# Mutating a minibinder against a DUF2693 domain-containing protein

The target was a DUF2693 domain-containing protein.

Target sequence: MKQIATVSTSEIARYAAKNIVLNNVDMLTATSKGIALETMKKRMMRGEVIRFAYMKKDGSVRVAVGTLQPQAVAANVKGTGIPKKFYGMFVYLDLEKMAWRGFLEQNFVGTIEN

Starting binder: SVIEEIVTALLSALTAEDGDEFLDHVNRIAEVAKKDPNIRVSIRRERDADGDPVVRLEIEVGGTIYTFIWVQTPDGRWRLRINDIRRA

Folding the sequences together gives this model.
């Protein structure tokens, strides 16, 4: 449990700004959520499997278990092979669904430690 | 604003390259918070189950508590372990 991810402050700022604009949250809340999402992304990119929660578009909360793989991340960054339905989303490999899934970045709730 | 100064120091702590720089940024959060009586800050130095040094920062604003936990790695750097938001 000592895995520590190096985070990008520019990505944190982007997530925070999106949350402020779209959810009308205060700056400290938006920053904290941005930190949590960026931290999760970096841990998943190192191969960690993480349990987390996000709000679906219908307003319900989904608890998911997922990870990332480097080749899928590279494709997503360059826009190749990822359906346009994932535009603006955090995309991850969902280990319960065994499929690529996405959630709106501003709908991230947080990680769940067990 | 006080919140903007807190956010700036928080982001600086996340990218600090050495332990003295890190602690300076964390301590600045507590100093800045004194300018606003609606903000309370707690900084605790702890040890985790493996005996590694831990810094726990809690910021309380308006009944919401923001928690940040860093662990010190063998190279002396501090890395964020987890952060959380909860209602008081």
């Amino acid at each position: 449990m000592k895995q520590i991810a190096t985070v990008s402050t520019s990505e944190i700022a982007r997530y925070a700004a999106k949350n402020i604009v779209l959810n009308n949250v205060d700056m400290l809340t938006a920053t904290s959520k941005g930190i949590a999402l960026e931290t999760m992304k970096k841990r998943m990119m190192r191969g960690e499997v993480i349990r987390f929660a996000y709000m679906k578009k219908d307003g319900s909360v989904r608890v998911a278990v997922g990870t990332l793989q480097p080749q899928a991340v590279a494709a997503n960054v360059k826009g190749t092979g990822i359906p346009k339905k994932f535009y603006g989303m955090f995309v991850y490999l969902d280990l319960e669904k065994m499929a690529w899934r996405g959630f709106l970045e501003q709908n991230f709730v947080g990680t769940i430690e067990n | 604003s006080v919140i903007e100064e807190i956010v700036t120091a928080l982001l600086s702590a996340l990218t600090a390259e050495d332990g003295d720089e890190f602690l300076d940024h964390v301590n600045r959060i507590a100093e800045v918070a004194k300018k606003d009586p609606n903000i309370r800050v707690s900084i605790r130095r702890e040890r985790d189950a493996d005996g590694d040094p831990v810094v726990r920062l809690e910021i309380e604003v308006g009944g919401t508590i923001y928690t940040f936990i860093w662990v010190q790695t063998p190279d002396g750097r501090w890395r964020l372990r987890i952060n959380d938001i909860r209602r008081a």

All structures and binding outcomes here were computed, not measured.

## L to N at position 11, D to Q at 50, R to I at 81

Predicted affinity fell sharply relative to the starting design, which remained the incumbent. The binder's D50 had formed a salt bridge with target K2, while its L11 and R81 had only grazed the target. The mutant could not be placed reliably, so its contacts offered no explanation.

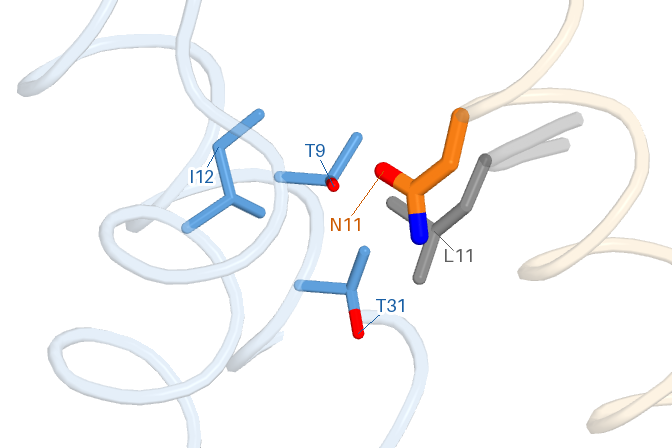
L to N at position 11 near target T9, I12 and T31, with the old side chain gray, the new one orange and target residues blue. The close-ups each come from a single predicted structure, whose polar contacts are dashed; some don't hold up in repeat predictions, and the text doesn't count them.

## T to R at position 64

The computed verdict on this mutation was favorable, and the mutant became the incumbent. Threonine, on the binder's third strand, had made no lasting contact. The long, positive arginine formed a salt bridge with target D26 and a hydrogen bond to T29, though neither bond was necessarily the source of the gain.

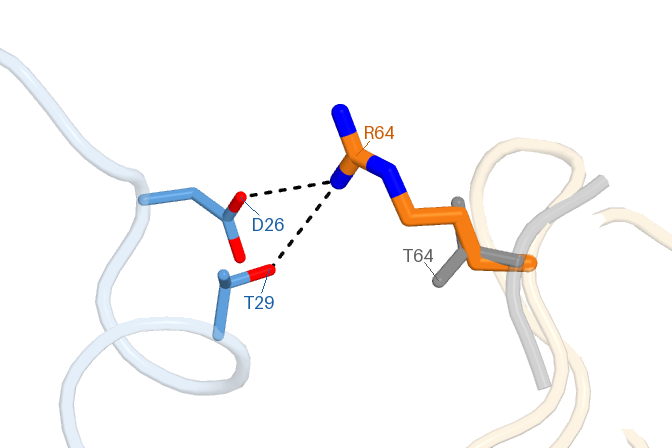
T to R at position 64, with target D26 and T29.

## F to Y at position 68, L to I at 80

This pair seemed to leave predicted affinity where it was, and was not kept. Both original side chains had only brushed the target. Tyrosine packed against target S32 and I35 and hydrogen-bonded to S32, while isoleucine reached target V7. However, binder N83 lost a hydrogen bond to S32, so contacts may simply have been traded.

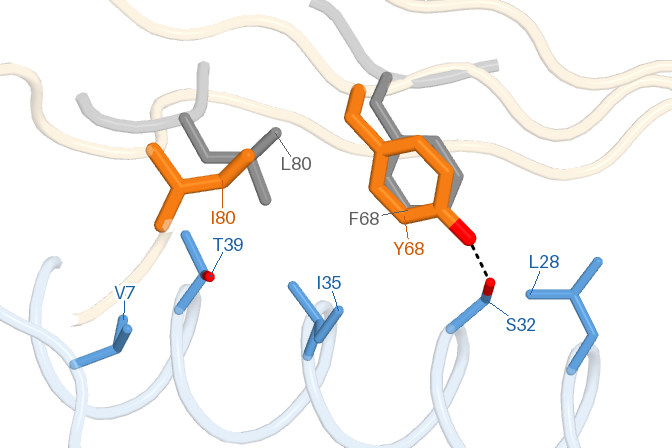
F to Y at position 68 and L to I at 80, with target V7, S32, I35 and T39.

## E to A at position 4, R to K at 81

These mutations were worth a look because they hardly moved predicted binding, and the incumbent stayed. Alanine gave up most of glutamate's packing against target M27. Arginine had sat near the like-charged target K2, whereas lysine just skimmed target E113. Either both changes mattered little or they canceled out.

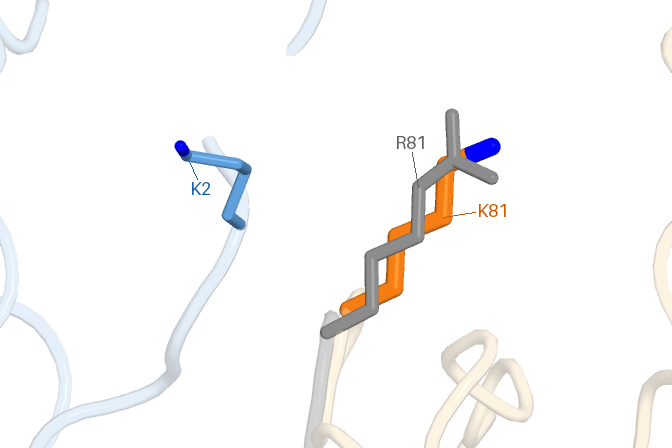
R to K at position 81, with target K2.

## I to L at position 3, I to F at 59, V to Q at 71

With these applied, modelled binding was greatly reduced, and the mutant was discarded. Binder L3 kept the contact with target M27, and both it and F59 now packed against L28. Binder Q71 lost valine's faint touch on target I4, and the fourth strand lost packing against target A36 and E113. These mixed changes did not explain so large a drop.

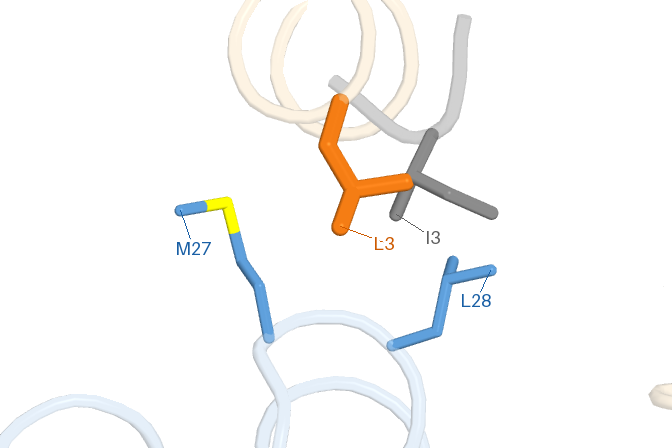
I to L at position 3, with target M27 and L28.

## R to K at position 47, Y to H at 66, I to Y at 82

Predicted affinity increased over the incumbent, and all three mutations were carried forward. On the third strand, the smaller histidine preserved tyrosine's packing against target L28 and T29, but hydrogen-bonded to S32 instead of T29. Binder Y82 lay against target E113, as isoleucine had, and position 47 made no steady contact either way. The shifted hydrogen bond may have helped, but no mutation was tested alone.

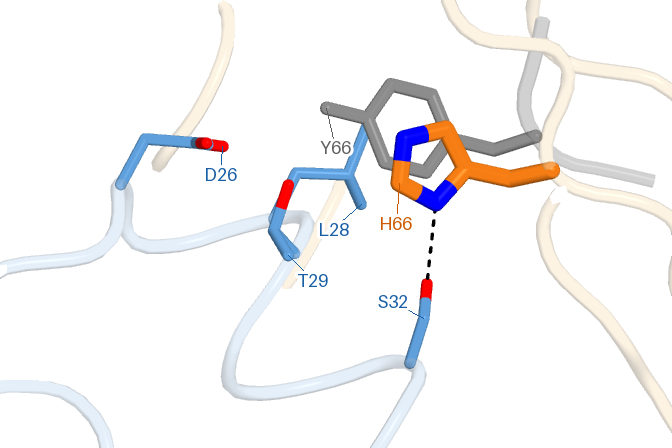
Y to H at position 66, with target L28, T29 and S32.

## L to F at position 14, R to H at 64

The computed call was neutral, so the incumbent stood. Phenylalanine, on the binder's first helix, covered target V7 and I35 just as leucine had. Histidine lost the salt bridge to target D26, suggesting that the bridge was dispensable or that new packing elsewhere compensated.

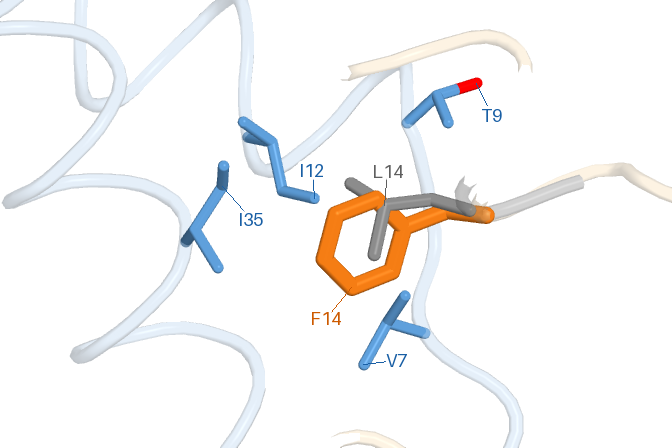
L to F at position 14, with target V7, T9, I12 and I35.

## S to R at position 42

This mutation appeared to leave predicted affinity unchanged, and was set aside. Neither side chain at this first-strand position engaged the target, so the added charge presumably had no partner there.

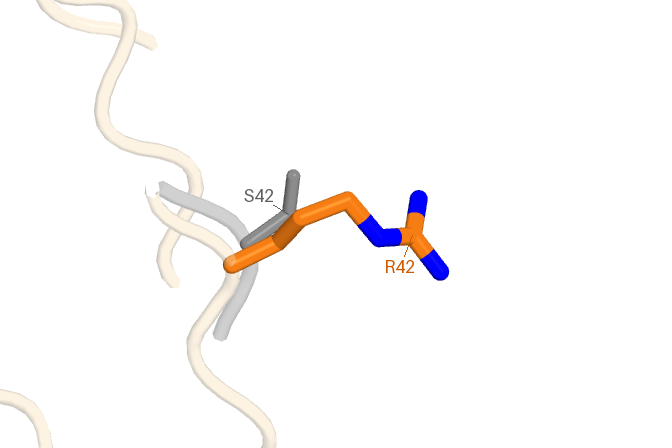
S to R at position 42, with no target residue close enough to draw.

## V to T at position 7, F to Y at 68, Y to Q at 82

This trio deserved a look because it severely impaired predicted binding, and it was dropped. The binder's V7, on the first helix, had packed against target M27, L28 and T31. Threonine, similar in shape but polar, retained only T31. Binder Q82 lost target E113, while Y68 again hydrogen-bonded to S32. Since Y68 had appeared in a neutral mutant, the lost packing at 7 or 82 was the likelier cause.

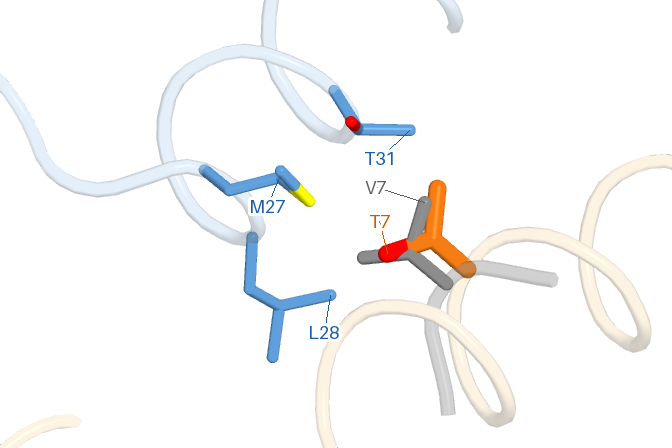
V to T at position 7, with target M27, L28 and T31.

## L to P at position 11, R to A at 64

With both in place, modelled binding was maintained, and the incumbent held. Proline usually strains a helix, yet here it packed against target T9 where leucine had met I12. Alanine removed the bridge to target D26, again without a net cost.

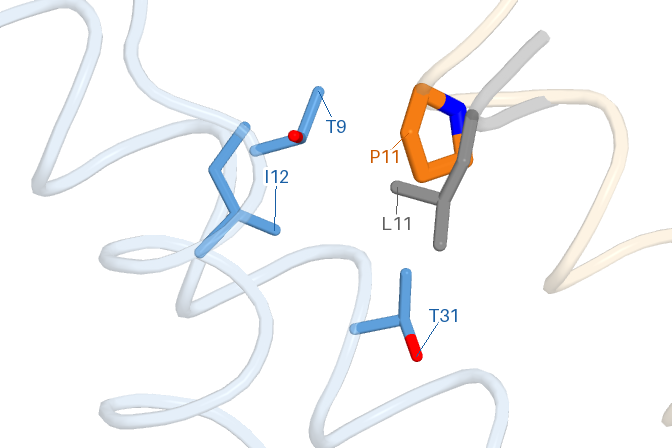
L to P at position 11, with target T9, I12 and T31.

## R to W at position 64

Predicted affinity stayed level with the incumbent's, and arginine was retained. Tryptophan made no steady contact, losing the bridge to target D26, and the bridges from binder D48, D50 and D52 to target K2 vanished too. These charge pairs apparently contributed little, leaving arginine's earlier advantage over threonine unexplained.

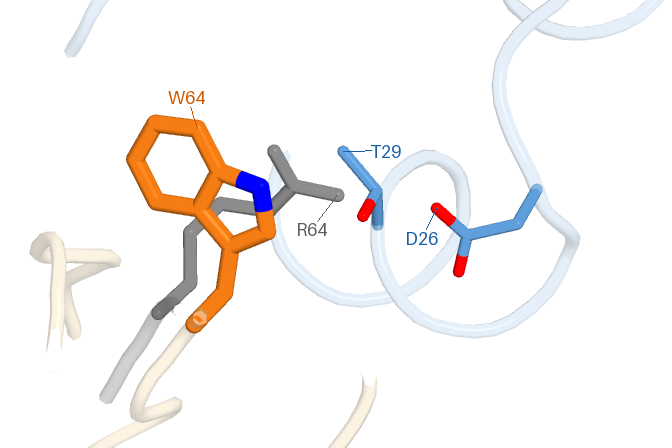
R to W at position 64, with target D26 and T29.

## V to I at position 7, V to T at 55

The prediction for this pair was favorable, and the mutant took over as incumbent. Isoleucine met the same target residues as valine, M27, L28 and T31, and its extra carbon may have filled that largely hydrophobic patch better. Position 55 had no steady contact before or after. Elsewhere, binder L80 gained packing against target T39, and binder R81 a salt bridge to E48. Neither mutation could be credited alone.

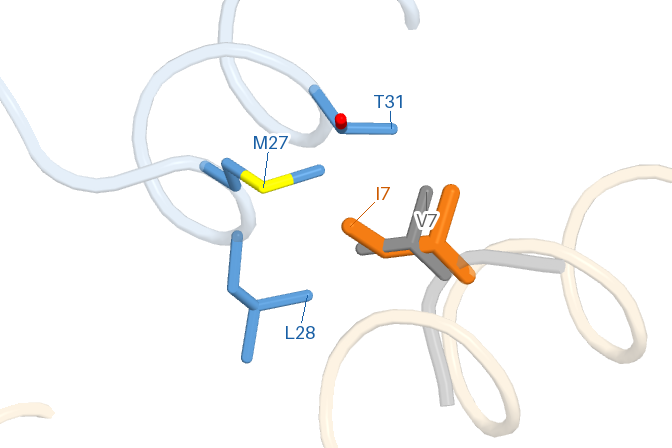
V to I at position 7, with target M27, L28 and T31.

## I to L at position 7, I to Q at 85

These mutations appeared to leave predicted affinity far lower, and were rejected. Leucine kept isoleucine's partners, although its different branching may have fitted less well. On the fourth strand, I85 had packed against target T29 and S32, whereas polar glutamine only grazed T29 and K33. That lost packing was a plausible cause, though the bridge from binder R64 to target D26 also disappeared.

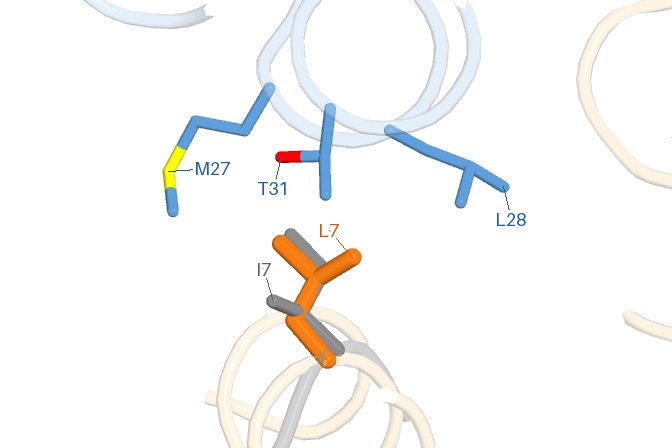
I to L at position 7, with target M27, L28 and T31.

## F to N at position 68

This mutation merited a look because it weakened predicted binding drastically, leaving the incumbent in place. Phenylalanine had only lightly touched target S32 and I35. Asparagine made no steady contact, and binder L80 came away from target T39. Given that tyrosine had been tolerated in one mutant, an aromatic ring here may have supported the binder's own core and its binding face.

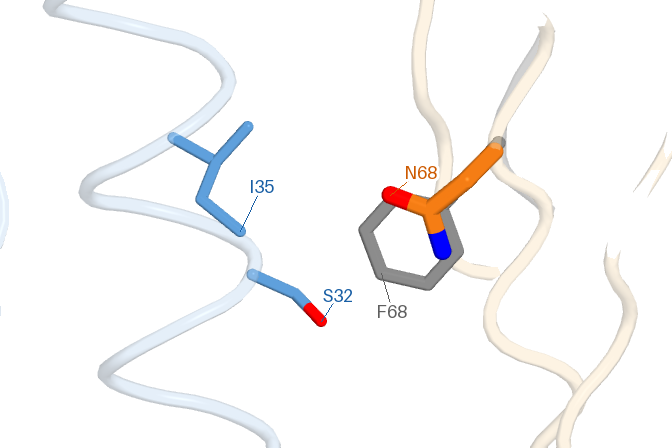
F to N at position 68, with target S32 and I35.

## E to R at position 4, I to E at 7, L to E at 10

With these applied, expected binding was heavily reduced, and none was kept. The original first-helix residues had packed against the target: E4 on M27, I7 on M27, L28 and T31, and L10 on I35. No trustworthy binding arrangement emerged for the mutant. Burying charge is costly, so glutamates facing this hydrophobic surface were the likely problem.

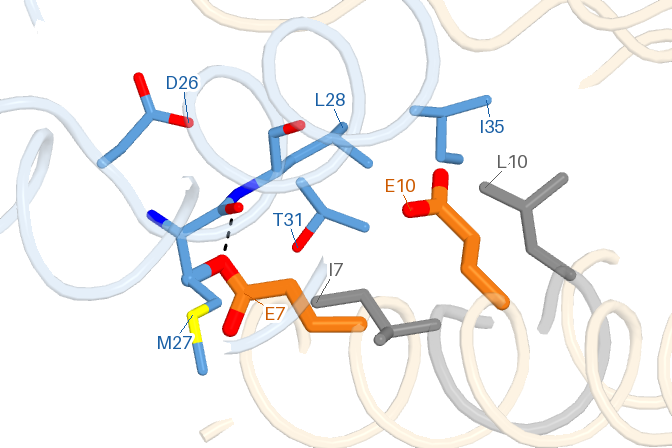
I to E at position 7 and L to E at 10, with target M27, L28, T31 and I35.

## I to A at position 7, T to S at 15

Predicted affinity decreased against the incumbent, which survived. Alanine still touched target M27 and T31 but lost L28, while serine, like threonine, skimmed target T9. Binder I3 picked up M27 and L28, but probably could not make up for the smaller side chain at 7.

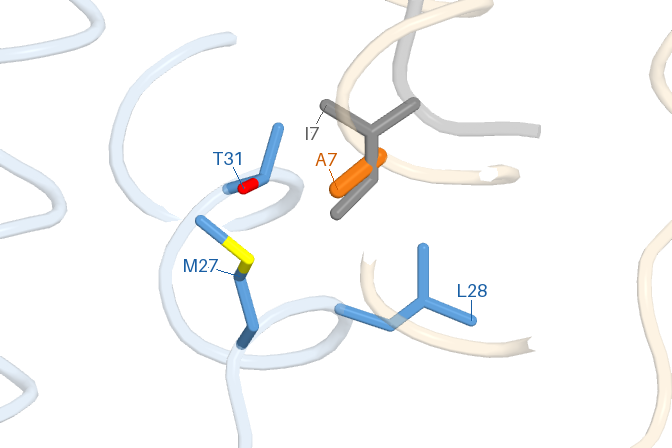
I to A at position 7, with target M27, L28 and T31.

## D to Q at position 50

The computed call on this loop mutation was neutral, and aspartate stayed. Glutamine gave up the salt bridge to target K2 at no evident cost. This suggested that the first mutant's collapse owed more to position 11 or 81.

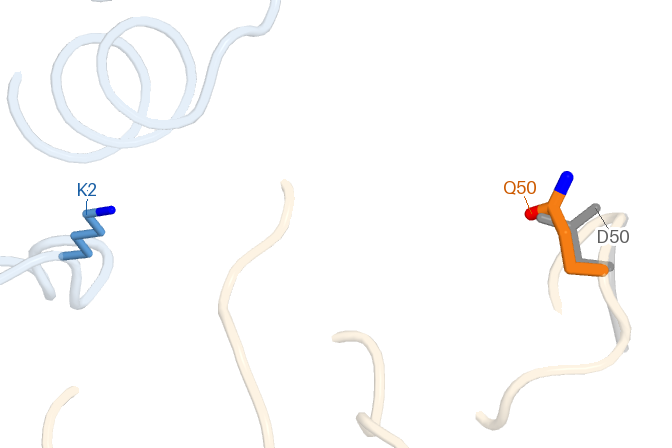
D to Q at position 50, with target K2.

## What the predictions favored

The best design overall carried V to I at position 7, R to K at 47, V to T at 55, T to R at 64, Y to H at 66 and I to Y at 82. It was predicted to bind far better than the start, with a confidently modelled interface.

Final binder: SVIEEIITALLSALTAEDGDEFLDHVNRIAEVAKKDPNIRVSIRREKDADGDPVTRLEIEVGGRIHTFIWVQTPDGRWRLRYNDIRRA

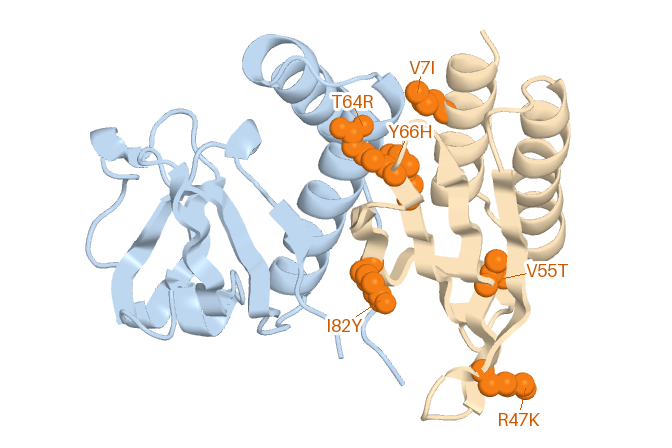
The final complex, with the target pale blue, the binder pale orange and side chains that differ from the start as orange spheres.

The predictions favored hydrophobic packing from the binder's first helix: isoleucine at 7 against target M27, L28 and T31, with leucines at 10 and 14 against I35. On the binder's sheet, they favored an aromatic at 68, histidine at 66 beside target L28, T29 and S32, tyrosine at 82 against E113, and isoleucine at 85 against T29 and S32. Binder N83 also hydrogen-bonded to the target backbone, but was never varied.

Arginine at 64 was preferred to threonine, yet the salt bridges to target D26 and K2 looked dispensable. The changes to avoid were small, polar or charged side chains at binder position 7, charge at 10, and polar replacements at 68, 82 and 85, although only the one at 68 was tested alone.